The binder covers a mostly hydrophobic patch on protein trl from Helicobacter pylori, where strands present valines, alanines and a tryptophan, with lysines nearby. Two of the binder's helices lie against this surface, and one of its strands pairs with a target strand.

Target sequence: MSGCASSSPTGTLITMVTMPVSGNDAQYSKEGRASCWSVFSLVAAGNCSVEKAAKSGGVTKIKMVSRETNNFLGIVGKYTTIVQGD

Starting minibinder, 92 residues: SPSAEELKKAANKLVDAIADFMYEQAEKMEKNPEVLEEDKKSIDAIVIALKIMIDIIVEAINNGGGGAAAALHVTIEFYDPENDNYVYAKLQ

Modelled complex:
Amino acid sequence: MSGCASSSPTGTLITMVTMPVSGNDAQYSKEGRASCWSVFSLVAAGNCSVEKAAKSGGVTKIKMVSRETNNFLGIVGKYTTIVQGD
Amino acid sequence: SPSAEELKKAANKLVDAIADFMYEQAEKMEKNPEVLEEDKKSIDAIVIALKIMIDIIVEAINNGGGGAAAALHVTIEFYDPENDNYVYAKLQ
Repeated sequence: MSGCASSSPTGTLITMVTMPVSGNDAQYSKEGRASCWSVFSLVAAGNCSVEKAAKSGGVTKIKMVSRETNNFLGIVGKYTTIVQGD
Repeated sequence: SPSAEELKKAANKLVDAIADFMYEQAEKMEKNPEVLEEDKKSIDAIVIALKIMIDIIVEAINNGGGGAAAALHVTIEFYDPENDNYVYAKLQ
């Protein structure tokens, strides 16, 4: 029987999720995604802004914004902004 | 010096290996070809920035052997309008 200590570094090894306030109607027809990458915490490139994500998916009325984080051994990071709306 | 050139070769090989890994992960994650192309351009920008930083470090070693320039501080920040991308690179 094994357990994980709660001391896992949340900002480096786990997915962060931003949960915006959704309206009383959480249905959406469009989704846009935009990503940025990092290496060694020395170099980063890309555009993971909400604006880029919305434009990428043709979302004009934003209902939800969330963020996906992928970490590869603490060396490479990928950060995706997800916009859902109409 | 020969040790600086060996360091440069090893560092460039490491950067290339990291880039190959990043391309593999992008291809696994992104099924939309347009998004995948954007990922690849971001990875290319990172590779260029890393190789520039390697060149700067190697040049400092060759010129001073660790003299007064040992505390180099390099920051690269710019906006790429062709790809609507931001690039950040920092050496401390």

Every structure and outcome here is a computer prediction, reflecting a model's assessment of the interface rather than a measurement.

## Mutant 1: I46→M + D84→Q

Problem: In the binder's second helix, I46 nestles among target W37, V39, V43, A44 and A45. In its second strand, D84 hydrogen-bonds to target N47 and forms a salt bridge with target K52. What does I46→M + D84→Q do?

Solution: By the model, this mutant is far less likely to bind, and it has no reliable bound structure. Methionine may fit poorly, or the lost charge may matter. The starting design stays.

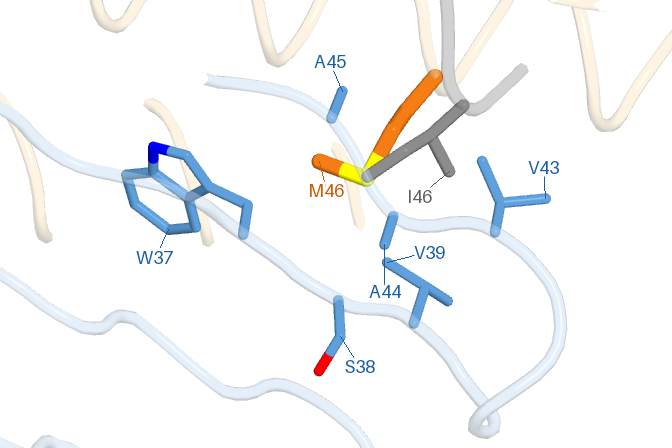
I46→M, with the old side chain gray, the new one orange, and target W37, V39, V43 and their neighbours blue. The close-ups each come from a single predicted structure, whose polar contacts are dashed; the text goes by what most predictions agree on, which may be fewer bonds.

## Mutant 2: K90→W

Problem: The binder's K90 shares a backbone hydrogen bond with target L42, part of the strand pairing. How does K90→W fare?

Solution: It is probably less likely to bind, the model suggests, and is set aside. The backbone bond survives, but the large ring finds no partner of its own. The contacts offer no clear reason for a decline.

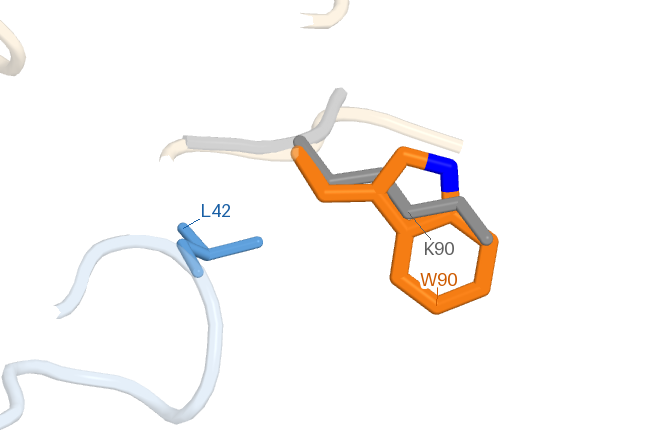
K90→W beside target L42.

## Mutant 3: S42→Q + I43→W

Problem: On the binder's second helix, S42 grazes target W37, A45 and G46, while I43 rests against that same tryptophan. What follows from S42→Q + I43→W?

Solution: Predicted binding becomes much less likely, so the start is kept. The model cannot place the binder with confidence. Both replacements add bulk where the helix runs close to the target, so crowding is plausible, from either or both.

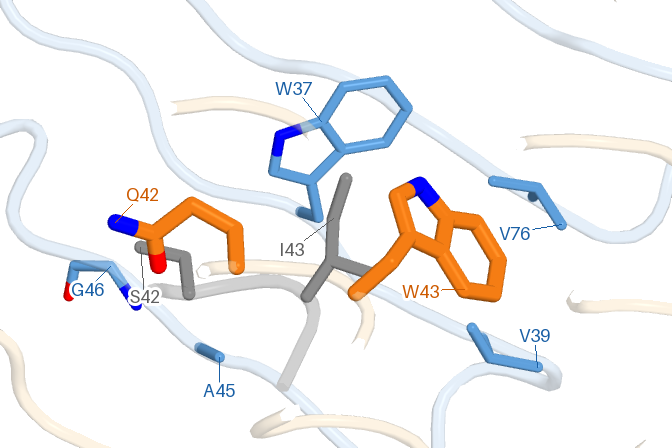
S42→Q + I43→W near target W37, A45 and G46.

## Mutant 4: E30→D + M53→L

Problem: The binder's loop residue E30 forms a salt bridge with target K78, and its M53, in the second helix, just brushes target V43. Does E30→D + M53→L change the picture?

Solution: The model finds this mutant more likely to bind, making it the best design so far. D30 keeps the salt bridge and L53 the light touch. Shorter, less flexible side chains may cost less to hold in place, but neither replacement can be credited alone. Both carry forward.

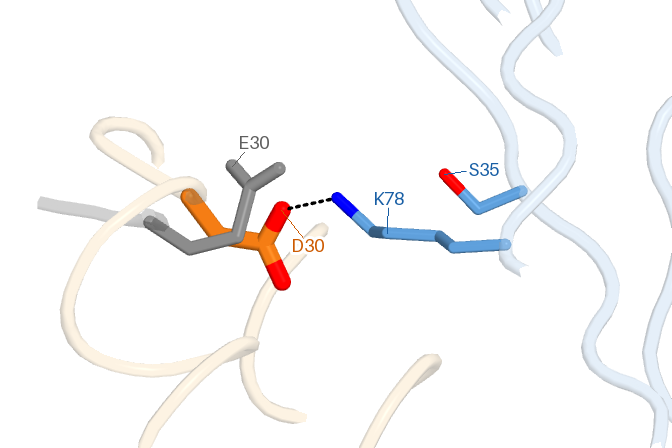
E30→D with target S35 and K78.

## Mutant 5: I18→V

Problem: In the binder's first helix, I18 leans on target V39 and F40. What happens when I18→V trims away one carbon?

Solution: The modelled chance of binding is about unchanged, and I18 stays. Valine only skims target V39, F40 and V76, and some packing elsewhere lapses. This part of the interface seems to tolerate a looser fit.

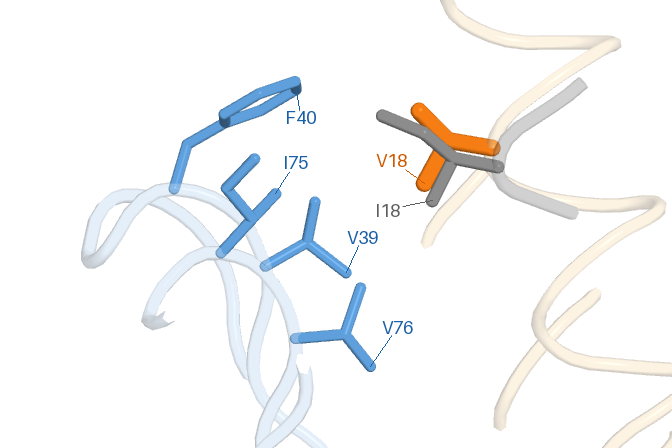
I18→V facing target V39, F40, I75 and V76.

## Mutant 6: Y88→L

Problem: Y88, in the binder's pairing strand, bonds backbone to backbone with target A44. How does Y88→L affect the design?

Solution: The mutant is far less likely to bind in the model and is dropped. L88 makes no lasting target contact, and the binder shifts, bringing its F78 onto target A45 and G46. Leucine favors strands less than tyrosine does, which may unsettle the pairing.

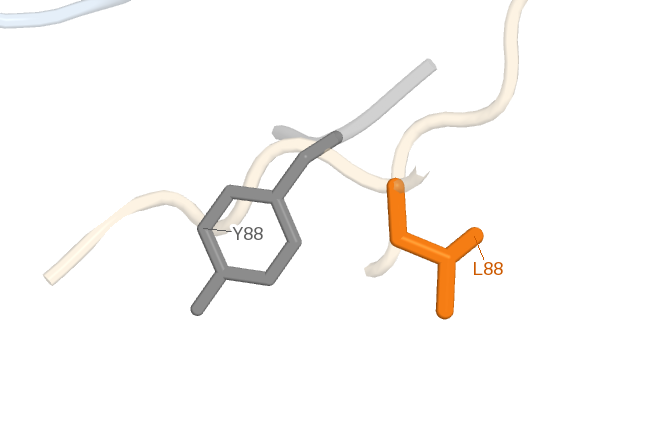
Y88→L, with the old binder overlaid on the new pose and no target residue near enough to draw.

## Mutant 7: N32→Q + N85→S

Problem: The binder's loop residue N32 lightly touches target S56. Its N85 sits against target G46 and hydrogen-bonds to that backbone. What comes of N32→Q + N85→S?

Solution: Binding is predicted to be less likely, so neither is kept. Q32 has no stable contact, and S85 touches target G46 and N47 without the hydrogen bond. Next door, binder D84 loses a hydrogen bond to target N47 and its salt bridge to target K52, so a loosened polar network may be responsible.

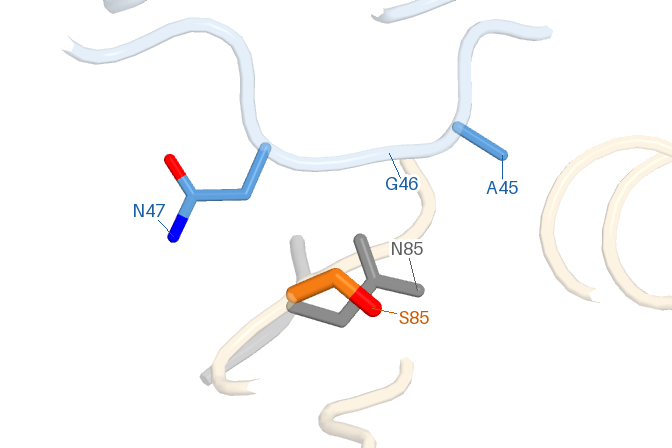
N85→S alongside target A45, G46 and N47.

## Mutant 8: A49→F + A89→M

Problem: The binder's A49, in the second helix, and A89, in the pairing strand, both meet target V43. What is the effect of A49→F + A89→M?

Solution: The model rates the pair far less likely to bind, and the alanines remain. M89 still reaches target V43, but F49 hardly does, and salt bridges from binder D39 and D84 disappear. The added bulk probably pushes the binder out of its seat.

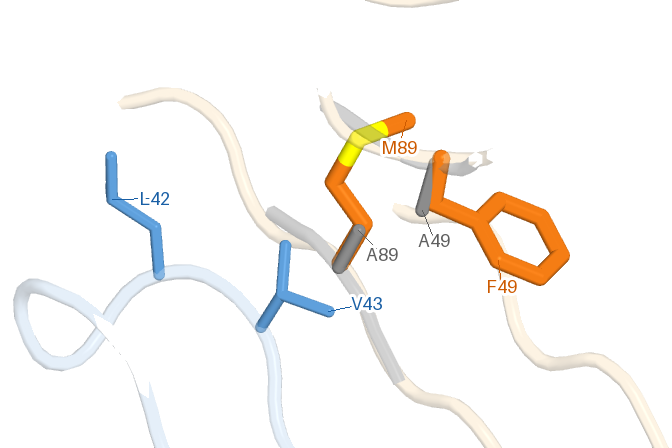
A49→F + A89→M near target L42 and V43, with the old binder overlaid on the new pose.

## Mutant 9: I46→Y

Problem: Binder I46 occupies the hydrophobic patch around target W37, V39 and V43. How does an aromatic ring, I46→Y, compare?

Solution: Tyrosine leaves the design much less likely to bind, by the model, and is discarded. No dependable complex emerges. As the only replacement, it accounts for the drop, probably because its rigid ring and polar tip cannot fit where isoleucine does.

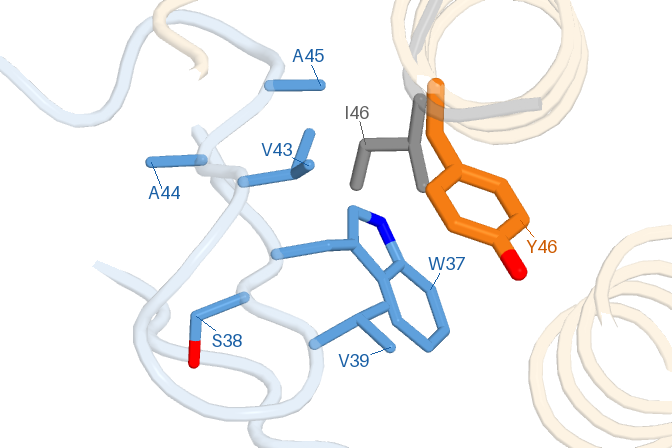
I46→Y among target W37, V39, V43, A44 and A45.

## Mutant 10: D39→H + I46→Y

Problem: On the binder's second helix, D39 touches and hydrogen-bonds to target W37 and pairs with the charge of target K78. Binder I46 also touches that tryptophan and the nearby valines. What about D39→H + I46→Y?

Solution: Again the prediction is that binding is far less likely, with no trustworthy pose, and neither replacement is kept. Tyrosine alone already does this, so we learn only that histidine fails to rescue it.

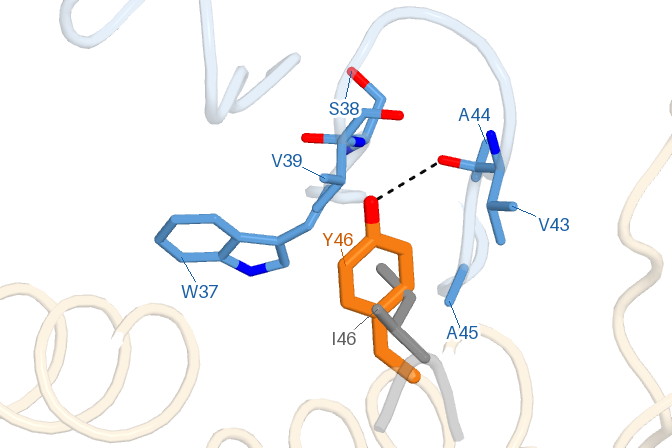
I46→Y in the double mutant, with target W37, V39 and V43.

## Mutant 11: I46→T

Problem: Binder I46 spans target W37, V39, V43, A44 and A45. Where does the smaller, more polar I46→T lead?

Solution: It gives a design more likely to bind, according to the model, and T46 joins the best design so far. Threonine retains target W37, V43 and A45. It branches next to the backbone as isoleucine does, which may preserve the fit, though the reduced contacts do not explain a gain.

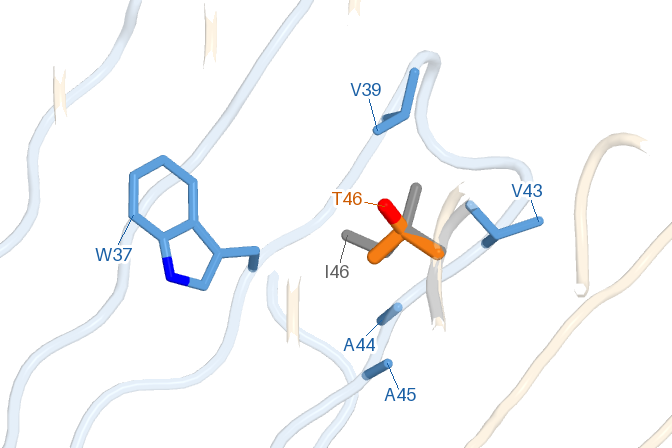
I46→T near target W37, V43 and A45, with the old binder overlaid on the new pose.

## Mutant 12: M22→L + N85→I

Problem: From the binder's first helix, M22 reaches target W37, V39 and V76, while binder N85 rests on target G46. How does M22→L + N85→I turn out?

Solution: The model judges it less likely to bind, so it is passed over. L22 no longer reaches target V39. I85 contacts target A45 and G46, but binder D84 loses its backbone bond to target N47. Either disturbance could contribute.

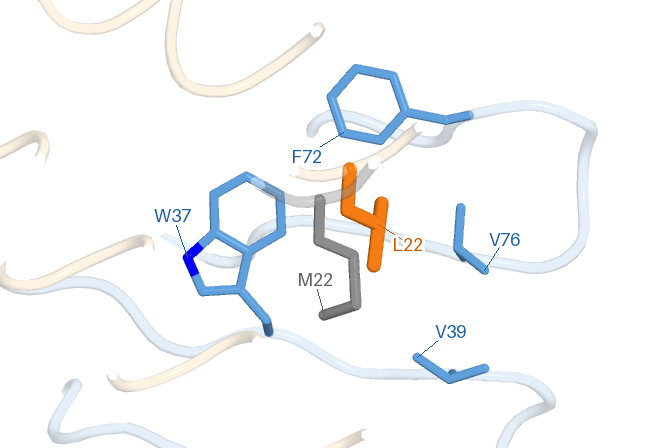
M22→L amid target W37, V39, F72 and V76.

## Mutant 13: Q25→Y + Y86→I

Problem: Q25, in the binder's first helix, lies against target F72. Binder Y86 pairs its backbone with target G46 and touches target N47. What does Q25→Y + Y86→I bring?

Solution: Computed binding is far less likely, and the mutant is dropped. With no convincing pose, the cause is open: tyrosine may crowd target F72, or the binder's strand may miss its ring at position 86.

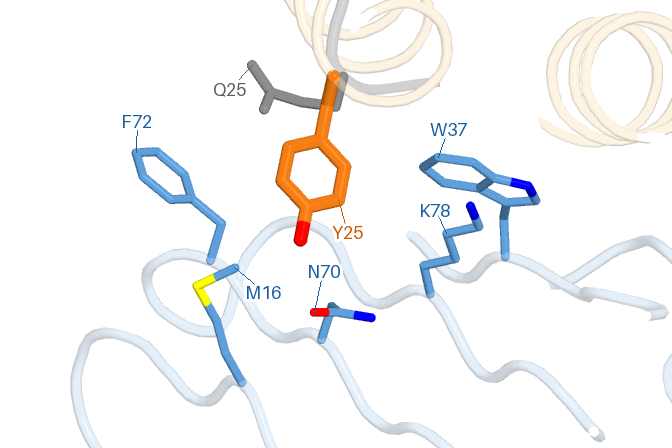
Q25→Y near target W37, N70, F72 and K78.

## Mutant 14: E38→Q + T46→I

Problem: In the binder's second helix, E38 forms a salt bridge with target K52, and T46 touches target W37, V43 and A45. What results from E38→Q + T46→I?

Solution: This mutant is more likely to bind, by the model, and becomes the best design so far. Q38 lies against target K52 without a salt bridge, I46 regains target V39 and A44, and binder N85 hydrogen-bonds to target G46.

Only E38→Q separates this design from mutant 4, which ranks below it, so glutamine appears helpful alongside I46. Perhaps target K52, already paired with binder D84, has little use for another acid.

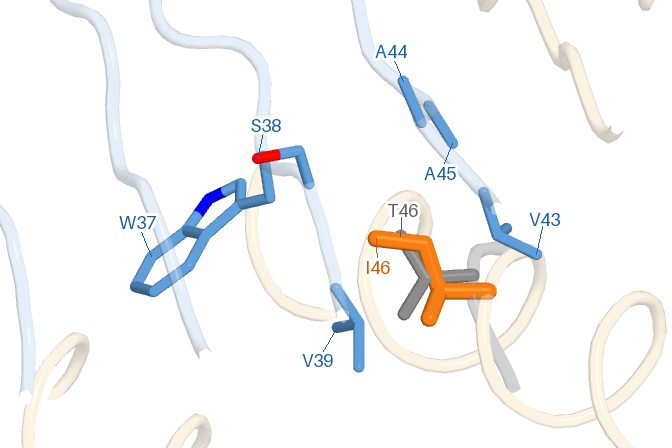
T46→I among target W37, V39, V43, A44 and A45.

## Mutant 15: D30→E + N85→I

Problem: Binder D30 pairs with target K78, and binder N85 touches and hydrogen-bonds to target G46. How does D30→E + N85→I compare?

Solution: It is about as likely to bind, the model says, and is not adopted. E30 keeps the salt bridge, and I85 keeps the packing without the hydrogen bond. This hints that M22→L is the costlier part of mutant 12, although the backgrounds differ.

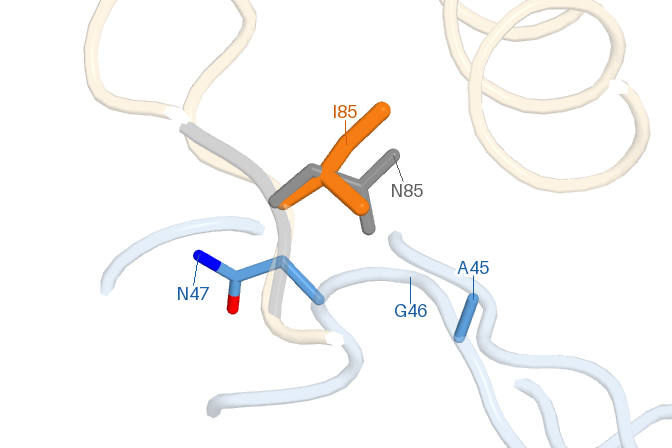
N85→I beside target A45, G46 and N47.

## Mutant 16: Y88→I

Problem: The backbone of binder Y88 hydrogen-bonds to that of target A44. What happens with Y88→I?

Solution: The predicted likelihood of binding holds roughly level, and Y88 stays. Isoleucine preserves the backbone bond that leucine loses in mutant 6. Tyrosine and isoleucine both suit strands, so backbone preference may matter more here than an aromatic ring.

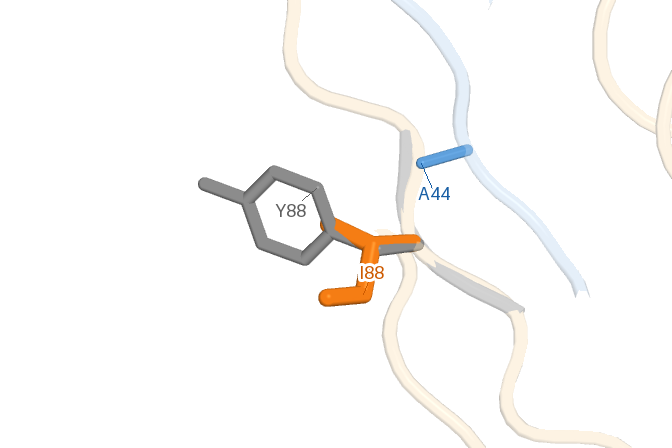
Y88→I opposite target A44.

## Mutant 17: D30→E + E59→L

Problem: Binder D30 has its salt bridge to target K78, whereas E59, in the binder's second helix, has no regular target partner. What does D30→E + E59→L do?

Solution: In the model it is less likely to bind, and it is left behind. The salt bridge persists and L59 stays off the target, while binder Q38 slips from target K52. Since D30→E is tolerated in mutant 15, an indirect effect of E59→L is plausible but unproven.

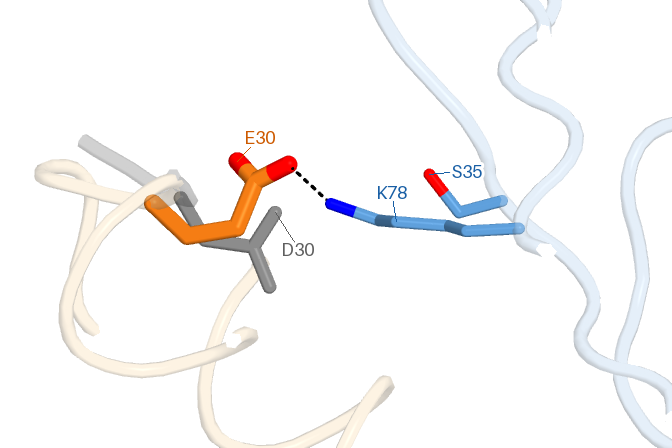
D30→E with target S35 and K78.

## Mutant 18: V35→W

Problem: Early in the binder's second helix, V35 only just reaches target R33 and S56. What difference does V35→W make?

Solution: The model sees binding as about equally likely, so V35 remains. Tryptophan lies on target R33 and hydrogen-bonds to target S56, but other binder residues lose packing against target N70, G46 and V43. The gains and losses may cancel.

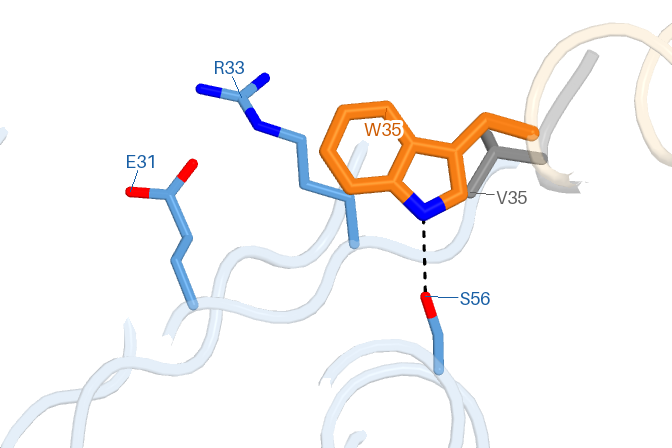
V35→W near target E31, R33 and S56.

## What the target wants

The best design overall is mutant 14, which differs from the start by E30→D + E38→Q + M53→L and is predicted to be far more likely to bind.

Final sequence: SPSAEELKKAANKLVDAIADFMYEQAEKMDKNPEVLEQDKKSIDAIVIALKILIDIIVEAINNGGGGAAAALHVTIEFYDPENDNYVYAKLQ

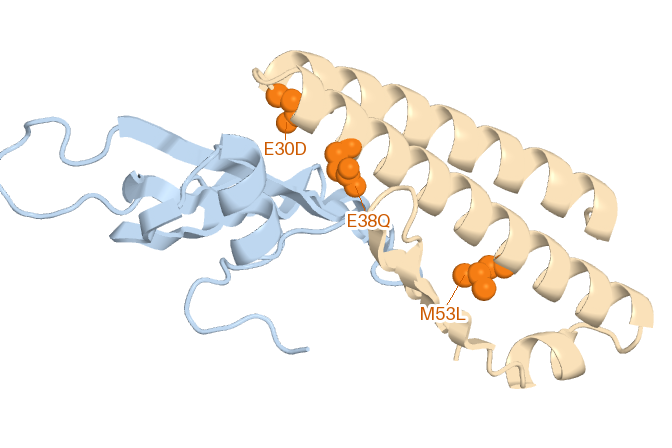
The final complex, with the target pale blue, the binder pale orange, and side chains that differ from the start as orange spheres.

The predictions favor a snug, largely hydrophobic cover over target W37, V39 and V43. At its centre, binder position 46 does best with a compact, branched side chain, isoleucine or threonine. The binder's I18, M22 and L50 extend that cover, its small A49 and A89 sit against target V43, and its F21 and Q25 meet target F72.

They also favor an intact strand pairing, from binder positions 86, 88 and 90 to target G46, A44 and L42, with a strand-friendly tyrosine or isoleucine at 88. Around this core, acids at binder positions 30 and 39 meet target K78, while binder D84 and a neutral Q38 meet target K52.

The things to avoid, by the model, are tyrosine at binder position 46, leucine at 88, and the bulky pairs tried at 42 and 43 or at 49 and 89, along with Q25→Y + Y86→I. On this surface, the predictions favor a close fit over a larger side chain.